# Reviewing a helical minibinder against a bacterial DUF5615 domain-containing protein

The binder covers a surface near the C-terminus of a bacterial DUF5615 domain-containing protein, formed by the end of a helix, the loop after it, a short strand and the tail. Hydrophobic side chains lie there among glutamates and arginines.

Target sequence: MIKFLADENFNNQIVRGILRQNPDIDLVRVQDVNLSGFDDPTVLDWAAKQERIVLTHDVATMITFAYQRIQVGLSMPGLFEVSRRVPVGLAIEEIILIAECSLEGEWEGQVRFLPLR

Starting binder, 63 residues: MPPKVIAEKILIKLKDKLEKAGFSKSDIYYKLLIAVKKLIKYFGKDFKRKIKSIYKQVREELQ

Predicted structure:
Amino acid sequence: MIKFLADENFNNQIVRGILRQNPDIDLVRVQDVNLSGFDDPTVLDWAAKQERIVLTHDVATMITFAYQRIQVGLSMPGLFEVSRRVPVGLAIEEIILIAECSLEGEWEGQVRFLPLR
Amino acid sequence: MPPKVIAEKILIKLKDKLEKAGFSKSDIYYKLLIAVKKLIKYFGKDFKRKIKSIYKQVREELQ
């Protein structure tokens, strides 16, 4: 099953809702792995080494650094940007769908936006 | 026709269309997942497990 890393500012209601509905999903937060306050390149490098897909609300810096990893040929297992305008229930539903349906490595080198379009 | 058979036909037809059009595997996976979301909305949450299982079978055919 694919694995996730929630960015430090990712809505904790979404994280808790995912784990409540499917406790088998491997999702950790930046703060849970002692990465609080680290810059985006460090967080992305850690996620890549852990084979984790990043969940973020950040449309600017996190996405920019993710694309930079891809450009230079570094591993980027995937990144999903969730708009802060997306209802919490919809975000939970879509992330669970992605987790339950995806193969490992399916999102390598991809930046995608929720809601699924 | 049962909902699972309808969902299977829709997903296979979409997969075949996208392959013939030359889309990358990653784009095909993404577009199939969008279709899965729509099918779950249409048939209701009681069919969620069956539609997800069909998606996994269809996706394996791309490999």
């Amino acid at each position: 099953m694919i694995k996730f890393l929630a960015d430090e500012n990712f809505n904790n209601q979404i994280v808790r809702g995912i784990l409540r509905q499917n406790p088998d999903i491997d999702l950790v937060r930046v703060q849970d792995v002692n990465l609080s306050g680290f810059d985006d390149p460090t967080v992305l490098d850690w996620a890549a080494k852990q084979e984790r897909i990043v969940l973020t609300h950040d449309v600017a810096t996190m996405i920019t650094f993710a694309y930079q990893r891809i450009q230079v040929g570094l591993s980027m297992p995937g990144l999903f940007e969730v708009s802060r305008r997306v209802p919490v229930g919809l975000a939970i539903e879509e992330i669970i769908l992605i987790a339950e349906c995806s193969l490992e490595g399916e999102w390598e080198g991809q930046v995608r936006f929720l809601p699924l379009r | 026709m049962p909902p699972k058979v309808i969902a299977e036909k829709i997903l296979i037809k979409l997969k075949d269309k996208l392959e013939k059009a030359g889309f990358s595997k990653s784009d095909i996976y993404y577009k199939l997942l969008i279709a899965v979301k729509k099918l779950i909305k249409y048939f209701g949450k009681d069919f969620k497990r069956k539609i997800k299982s069909i998606y996994k079978q269809v996706r394996e055919e791309l490999q």

The binder's second helix lies against the target's Leu97, Trp107, Arg112 and Leu116, while its third meets the target's Glu100, Cys101, Leu103 and Glu106. Throughout, residues numbered up to 63 belong to the binder and higher ones to the target. All structures and binding effects here are computed, and none is measured. Each mutant is built on and compared with the baseline, the best design up to that point.

## K52R/Y55Q/R59P

Computed binding drops sharply with K52R/Y55Q/R59P, and the mutant has no reliable placement on the target. In the baseline, Lys52 pairs with the target's Glu100, Tyr55 hydrogen-bonds to Glu106, and Arg59 binds both Glu106 and the Cys101 backbone. Proline cannot replace those bonds and may distort the third helix, although the three effects cannot be separated.

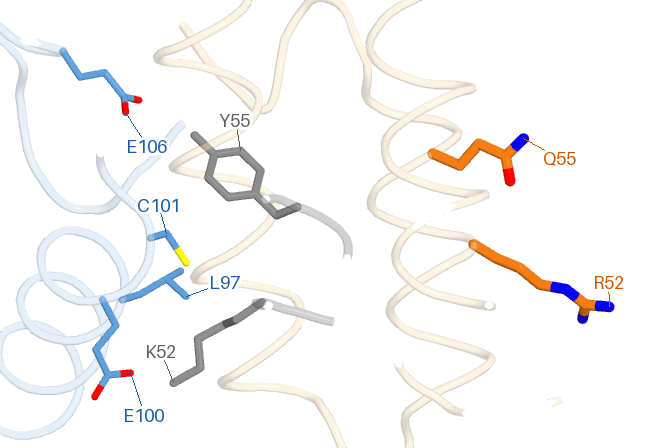
K52R and Y55Q are overlaid on the baseline pose, with old side chains gray, new ones orange, and target Leu97, Glu100, Cys101 and Glu106 blue. In every panel, a dashed line is a polar contact in that particular model; only those that persist from model to model count as bonds in the text.

## S26G

S26G leaves predicted affinity about the same and is not kept. Ser26, in the second helix, only grazes the target's Gln110 and Arg112, so there is probably little to lose. Glycine's contacts are just as faint.

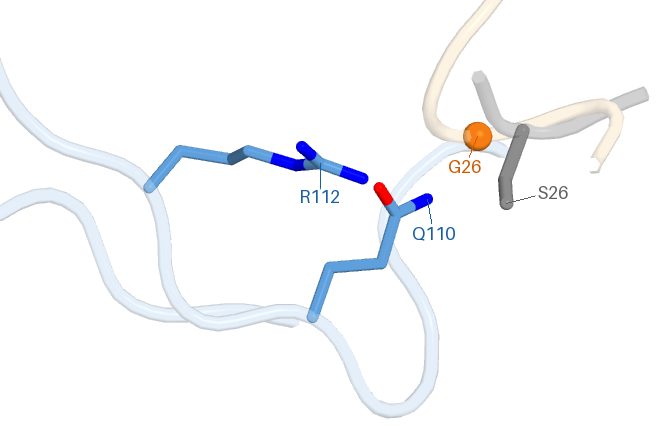
S26G is shown beside target Gln110 and Arg112.

## V36P/R59K/Q63E

V36P/R59K/Q63E ranks far worse, and its bound position is uncertain. Val36 rests against the target's Leu97, and a proline there could break the second helix. That seems a likelier cause than the charge-preserving R59K or the change at Gln63, which only brushes the target's Leu103.

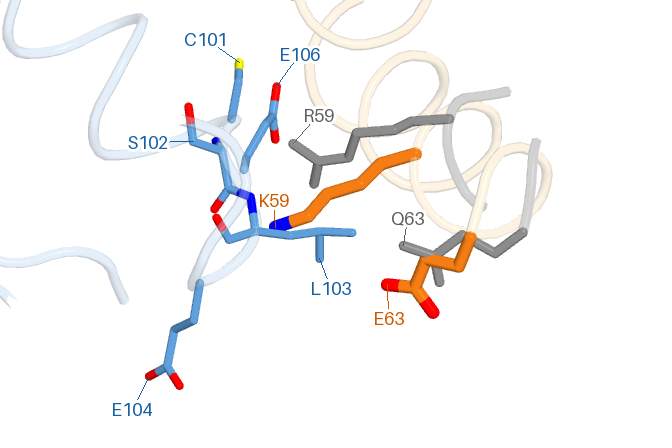
R59K and Q63E are overlaid on the baseline pose near target Cys101, Leu103 and Glu106.

## S26N/Y30F/L33E

S26N/Y30F/L33E is predicted to be severely damaging, with no dependable model of the complex. Leu33 sits among the target's Leu97, Ile98, Cys101, Trp107 and Leu116, where burying a glutamate should be costly. The simultaneous changes at Ser26 and Tyr30 may also contribute.

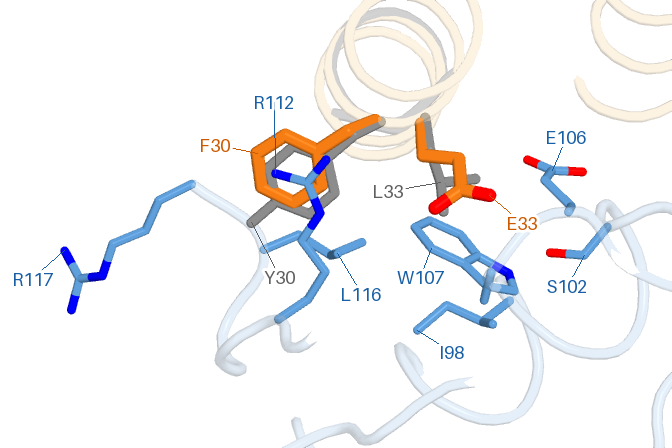
L33E and Y30F are overlaid on the baseline pose near target Ile98, Trp107, Arg112 and Leu116.

## I34M/R59Y

Predicted affinity is lower for I34M/R59Y, whose pose is uncertain. Tyrosine cannot reproduce the salt bridge from Arg59 to the target's Glu106. Methionine may also fit less well than Ile34 against the target's Leu116 and Arg117.

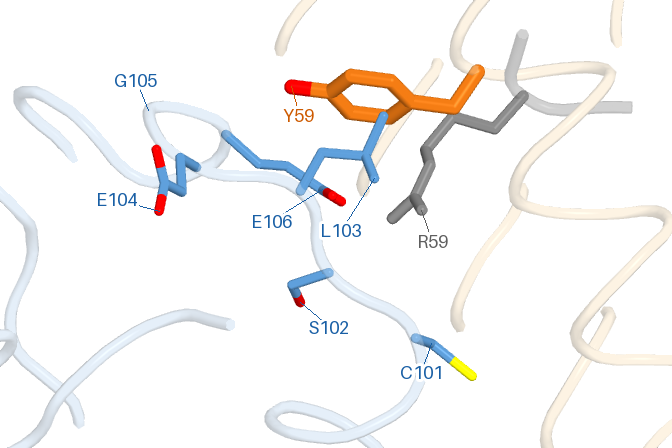
R59Y is shown with target Cys101, Leu103 and Glu106.

## K56L/R59K

With K56L/R59K, computed binding goes up substantially, and this mutant becomes the baseline. Lys59 preserves arginine's hydrogen bond to the target's Cys101 backbone, its contact with Leu103 and its salt bridge to Glu106. Leu56 gives up a hydrogen bond to the Glu100 backbone but still lies against Cys101, which may suit a nonpolar neighbor. Elsewhere, Leu33 loses contact with Ile98 and Cys101. The contacts do not explain so large a gain, and neither mutation can take the credit alone.

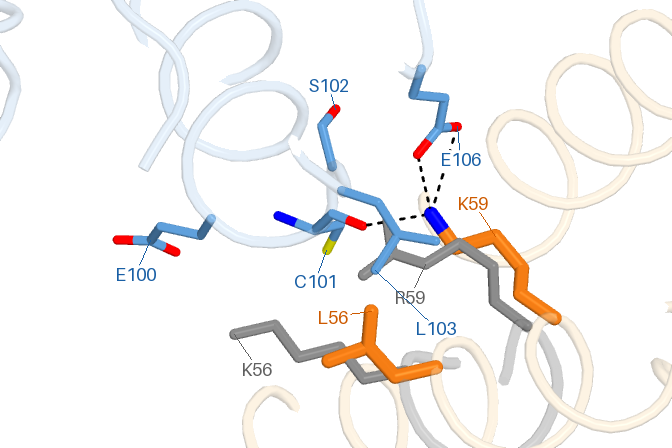
K56L and R59K are shown with target Glu100, Cys101, Leu103 and Glu106.

## I34E/K37A/I40W

I34E/K37A/I40W ranks far below the baseline and finds no convincing pose. Glutamate replaces Ile34's hydrophobic contact with the target's Leu116, and alanine removes Lys37's bonds to Glu94 and the Leu116 backbone. Tryptophan adds bulk where Ile40 just reaches Leu97. Any of these could be responsible.

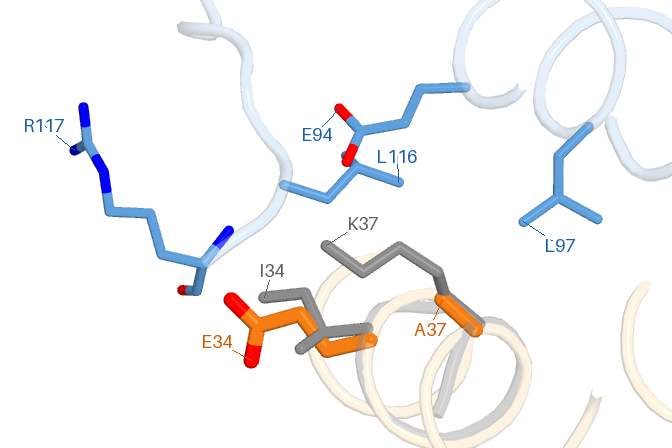
K37A and I34E are overlaid on the baseline pose near target Glu94, Leu97, Leu116 and Arg117.

## S26K/L33A

Computed binding falls steeply for S26K/L33A, and the binder's placement is unreliable. Alanine is probably too small to fill Leu33's space against the target's Leu97, Trp107 and Leu116. Lys26 also brings a positive charge near the target's Arg112.

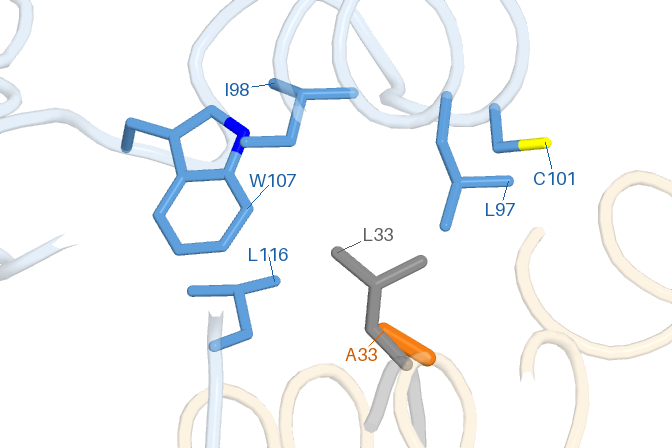
L33A is shown among target Leu97, Ile98, Cys101, Trp107 and Leu116.

## Y30W

Y30W is predicted to be advantageous and is carried forward. Tyr30 contacts the target's Trp107, Arg112 and Leu116 and hydrogen-bonds to the Phe113 backbone. Tryptophan loses that bond but keeps the other contacts and also reaches Phe80, Ile98 and Leu114, suggesting that the larger ring fills a hydrophobic pocket more completely. Nearby, Ser26 gains hydrogen bonds to Gln110 and Arg112, while Leu33 moves out of contact with Leu97.

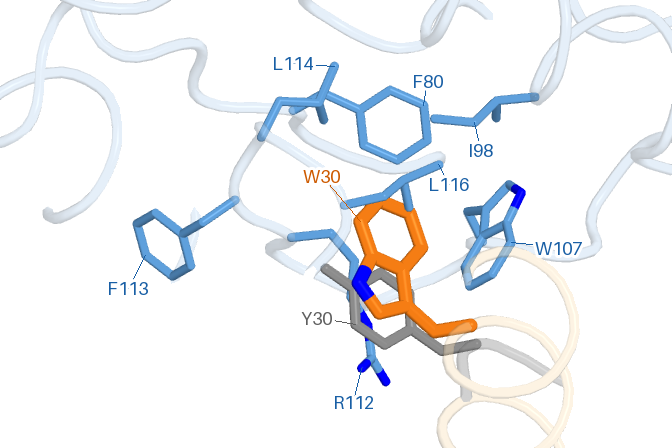
Y30W is shown with target Phe80, Ile98, Trp107, Arg112, Leu114 and Leu116.

## W30M/L56K

Predicted affinity is much lower with W30M/L56K. Of tryptophan's partners on the target, Met30 retains only Arg112 and Leu116, and Ser26 loses its hydrogen bonds. Lys56 regains the bond to the Glu100 backbone, but the pair still fares badly. The emptied pocket is a plausible cause, though losing Leu56 may matter too.

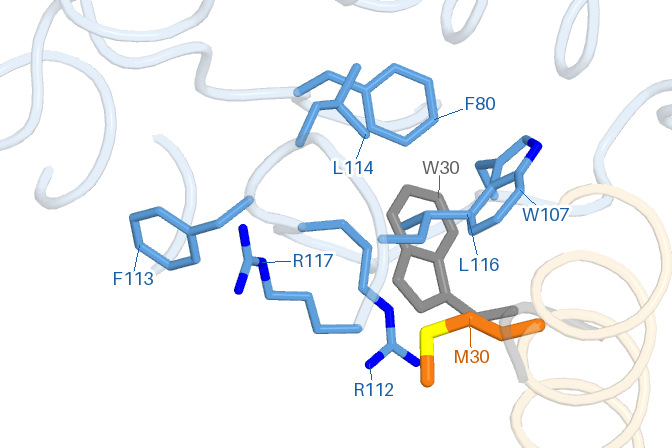
W30M is shown with target Phe80, Trp107, Arg112, Leu114 and Leu116.

## L33I/K37A/K52I

L33I/K37A/K52I ranks better and becomes the new baseline. Ile33 keeps the target's Cys101 and Trp107 as partners and recovers Leu97. Ile52 trades lysine's salt bridge with Glu100 for packing against that residue, while still touching Leu97 and Cys101. Ala37 abandons the bonds to Glu94 and the Leu116 backbone and makes only faint contact. Better hydrophobic cover of the target helix may outweigh these losses. K37A is thus compatible with good predicted binding, though its own effect is unknown.

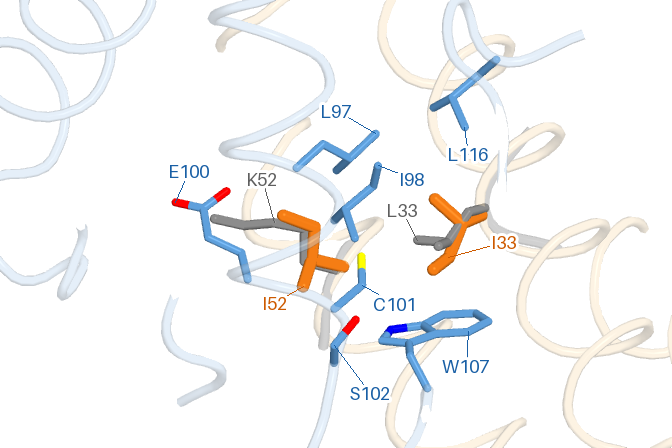
L33I and K52I are shown with target Leu97, Glu100, Cys101 and Trp107.

## K48R/K59N

K48R/K59N sends computed binding far down and leaves the pose unresolved. Arginine could in principle maintain Lys48's salt bridge with the target's Glu100. Asparagine, short and neutral, cannot maintain Lys59's with Glu106, making it the likelier cause.

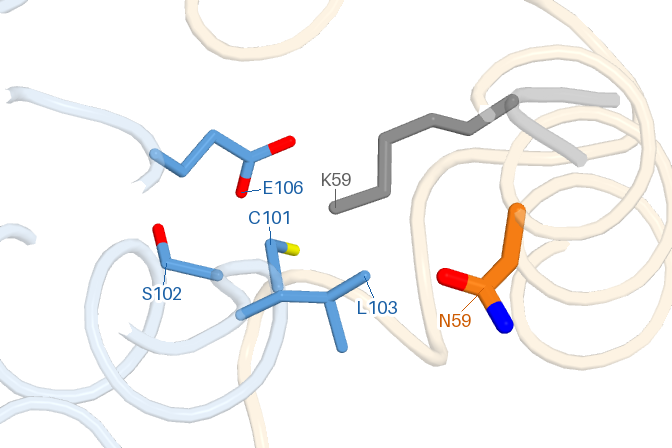
K59N is overlaid on the baseline pose near target Cys101, Leu103 and Glu106.

## S26G/I34V

S26G/I34V is predicted to be tolerated, with no clear gain, so the baseline stands. Gly26 loses serine's bond to the target's Gln110 but binds Arg112 through its backbone. Val34 keeps the contacts with Leu116 and Arg117, and Ile33 now reaches Leu116 too. The serine hydroxyl appears dispensable.

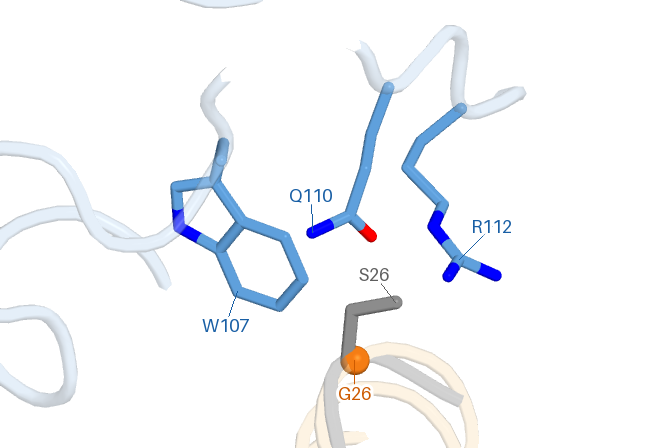
S26G is shown with target Trp107, Gln110 and Arg112.

## S53E

Computed binding is essentially unchanged by S53E, which is not adopted. Neither serine nor glutamate at this third-helix position makes lasting contact with the target, which probably explains the indifference.

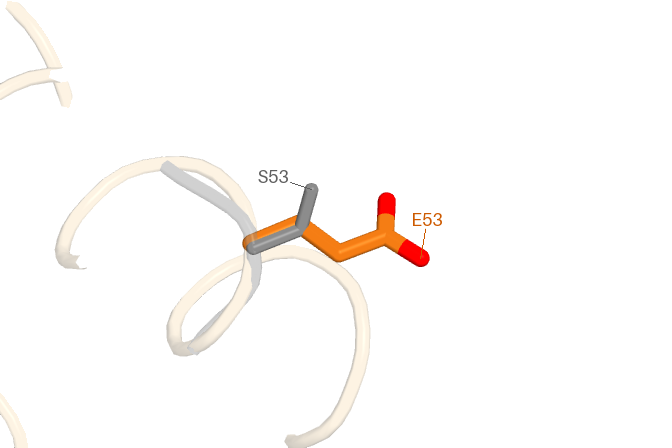
S53E is shown with no target residue close enough to be drawn.

## V36W

V36W alone makes predicted affinity much lower, and no trustworthy pose emerges. Val36 fits against the target's Leu97, and there is probably too little room for an indole ring. The extra bulk that suits position 30 does not suit this site.

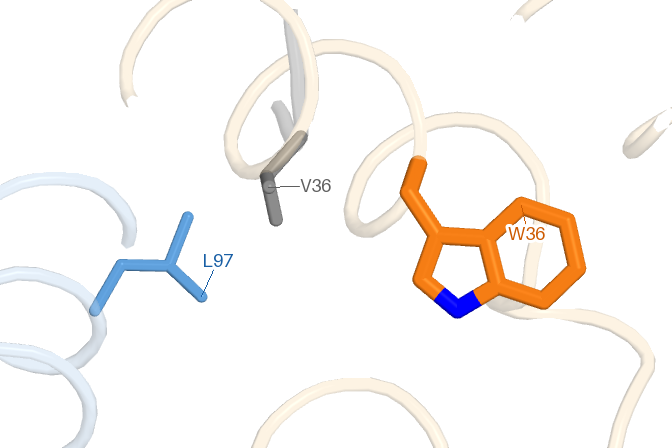
V36W is shown beside target Leu97.

## P2T/I34V/E60A

P2T/I34V/E60A ranks level with the baseline and is not retained. Positions 2 and 60 have no persistent target contact before or after mutation. Val34 again holds the target's Leu116 and Arg117 while Ile33 picks up Leu116, suggesting that either branched side chain serves at position 34.

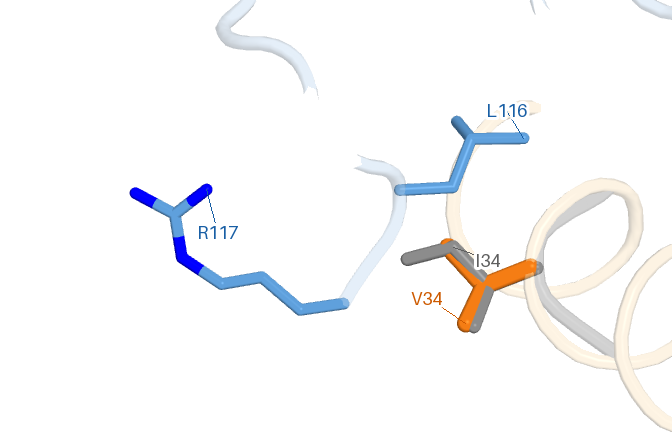
I34V is shown with target Leu116 and Arg117.

## K59S

K59S is predicted to be highly damaging, and the binder's position becomes uncertain. Serine lacks lysine's charge for the target's Glu106 and probably its reach to Leu103 and the Cys101 backbone. This single mutation isolates the importance of position 59, consistent with the losses in mutants carrying proline, tyrosine or asparagine there.

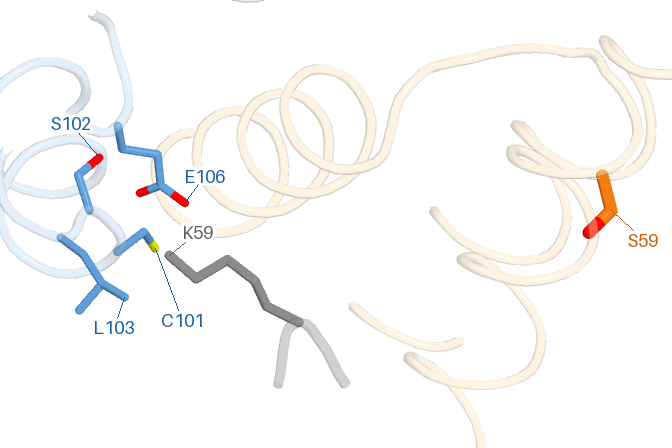
K59S is overlaid on the baseline pose near target Cys101, Leu103 and Glu106.

## What the predictions favor on this target

The best design carries Y30W/L33I/K37A/K52I/K56L/R59K. It ranks far above the starting binder, and its interface is modelled with confidence.

Final binder: MPPKVIAEKILIKLKDKLEKAGFSKSDIYWKLIIAVAKLIKYFGKDFKRKIISIYLQVKEELQ

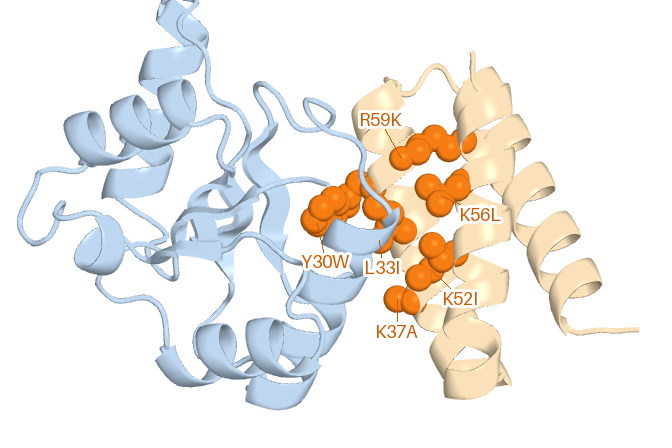
The final complex shows the target in pale blue and the binder in pale orange, with side chains that differ from the start as orange spheres.

The predictions favor a hydrophobic center. Binder position 30 does best with tryptophan, which reaches the pocket formed by the target's Phe80, Ile98, Trp107, Leu114 and Leu116. Position 33 suits leucine or isoleucine, position 34 isoleucine or valine, and position 36 a compact valine against Leu97. Ile52 and Leu56 cover the target helix around Cys101, although each arrived with other mutations.

At the edge, the models favor a long, positively charged side chain at position 59, with lysine in the best design, to engage the target's Glu106 and Cys101 backbone. Binder Asp27 and Lys48 form further salt bridges with Arg112 and Glu100, but neither is tested alone. Positions 2, 53 and 60 accept the substitutions tried, and position 26 accepts glycine.

The clearest things to avoid are a short neutral residue at 59 and a bulky ring at 36. Combined mutants also argue against proline in the contacting helices, glutamate at 33 or 34, alanine at 33 and methionine at 30.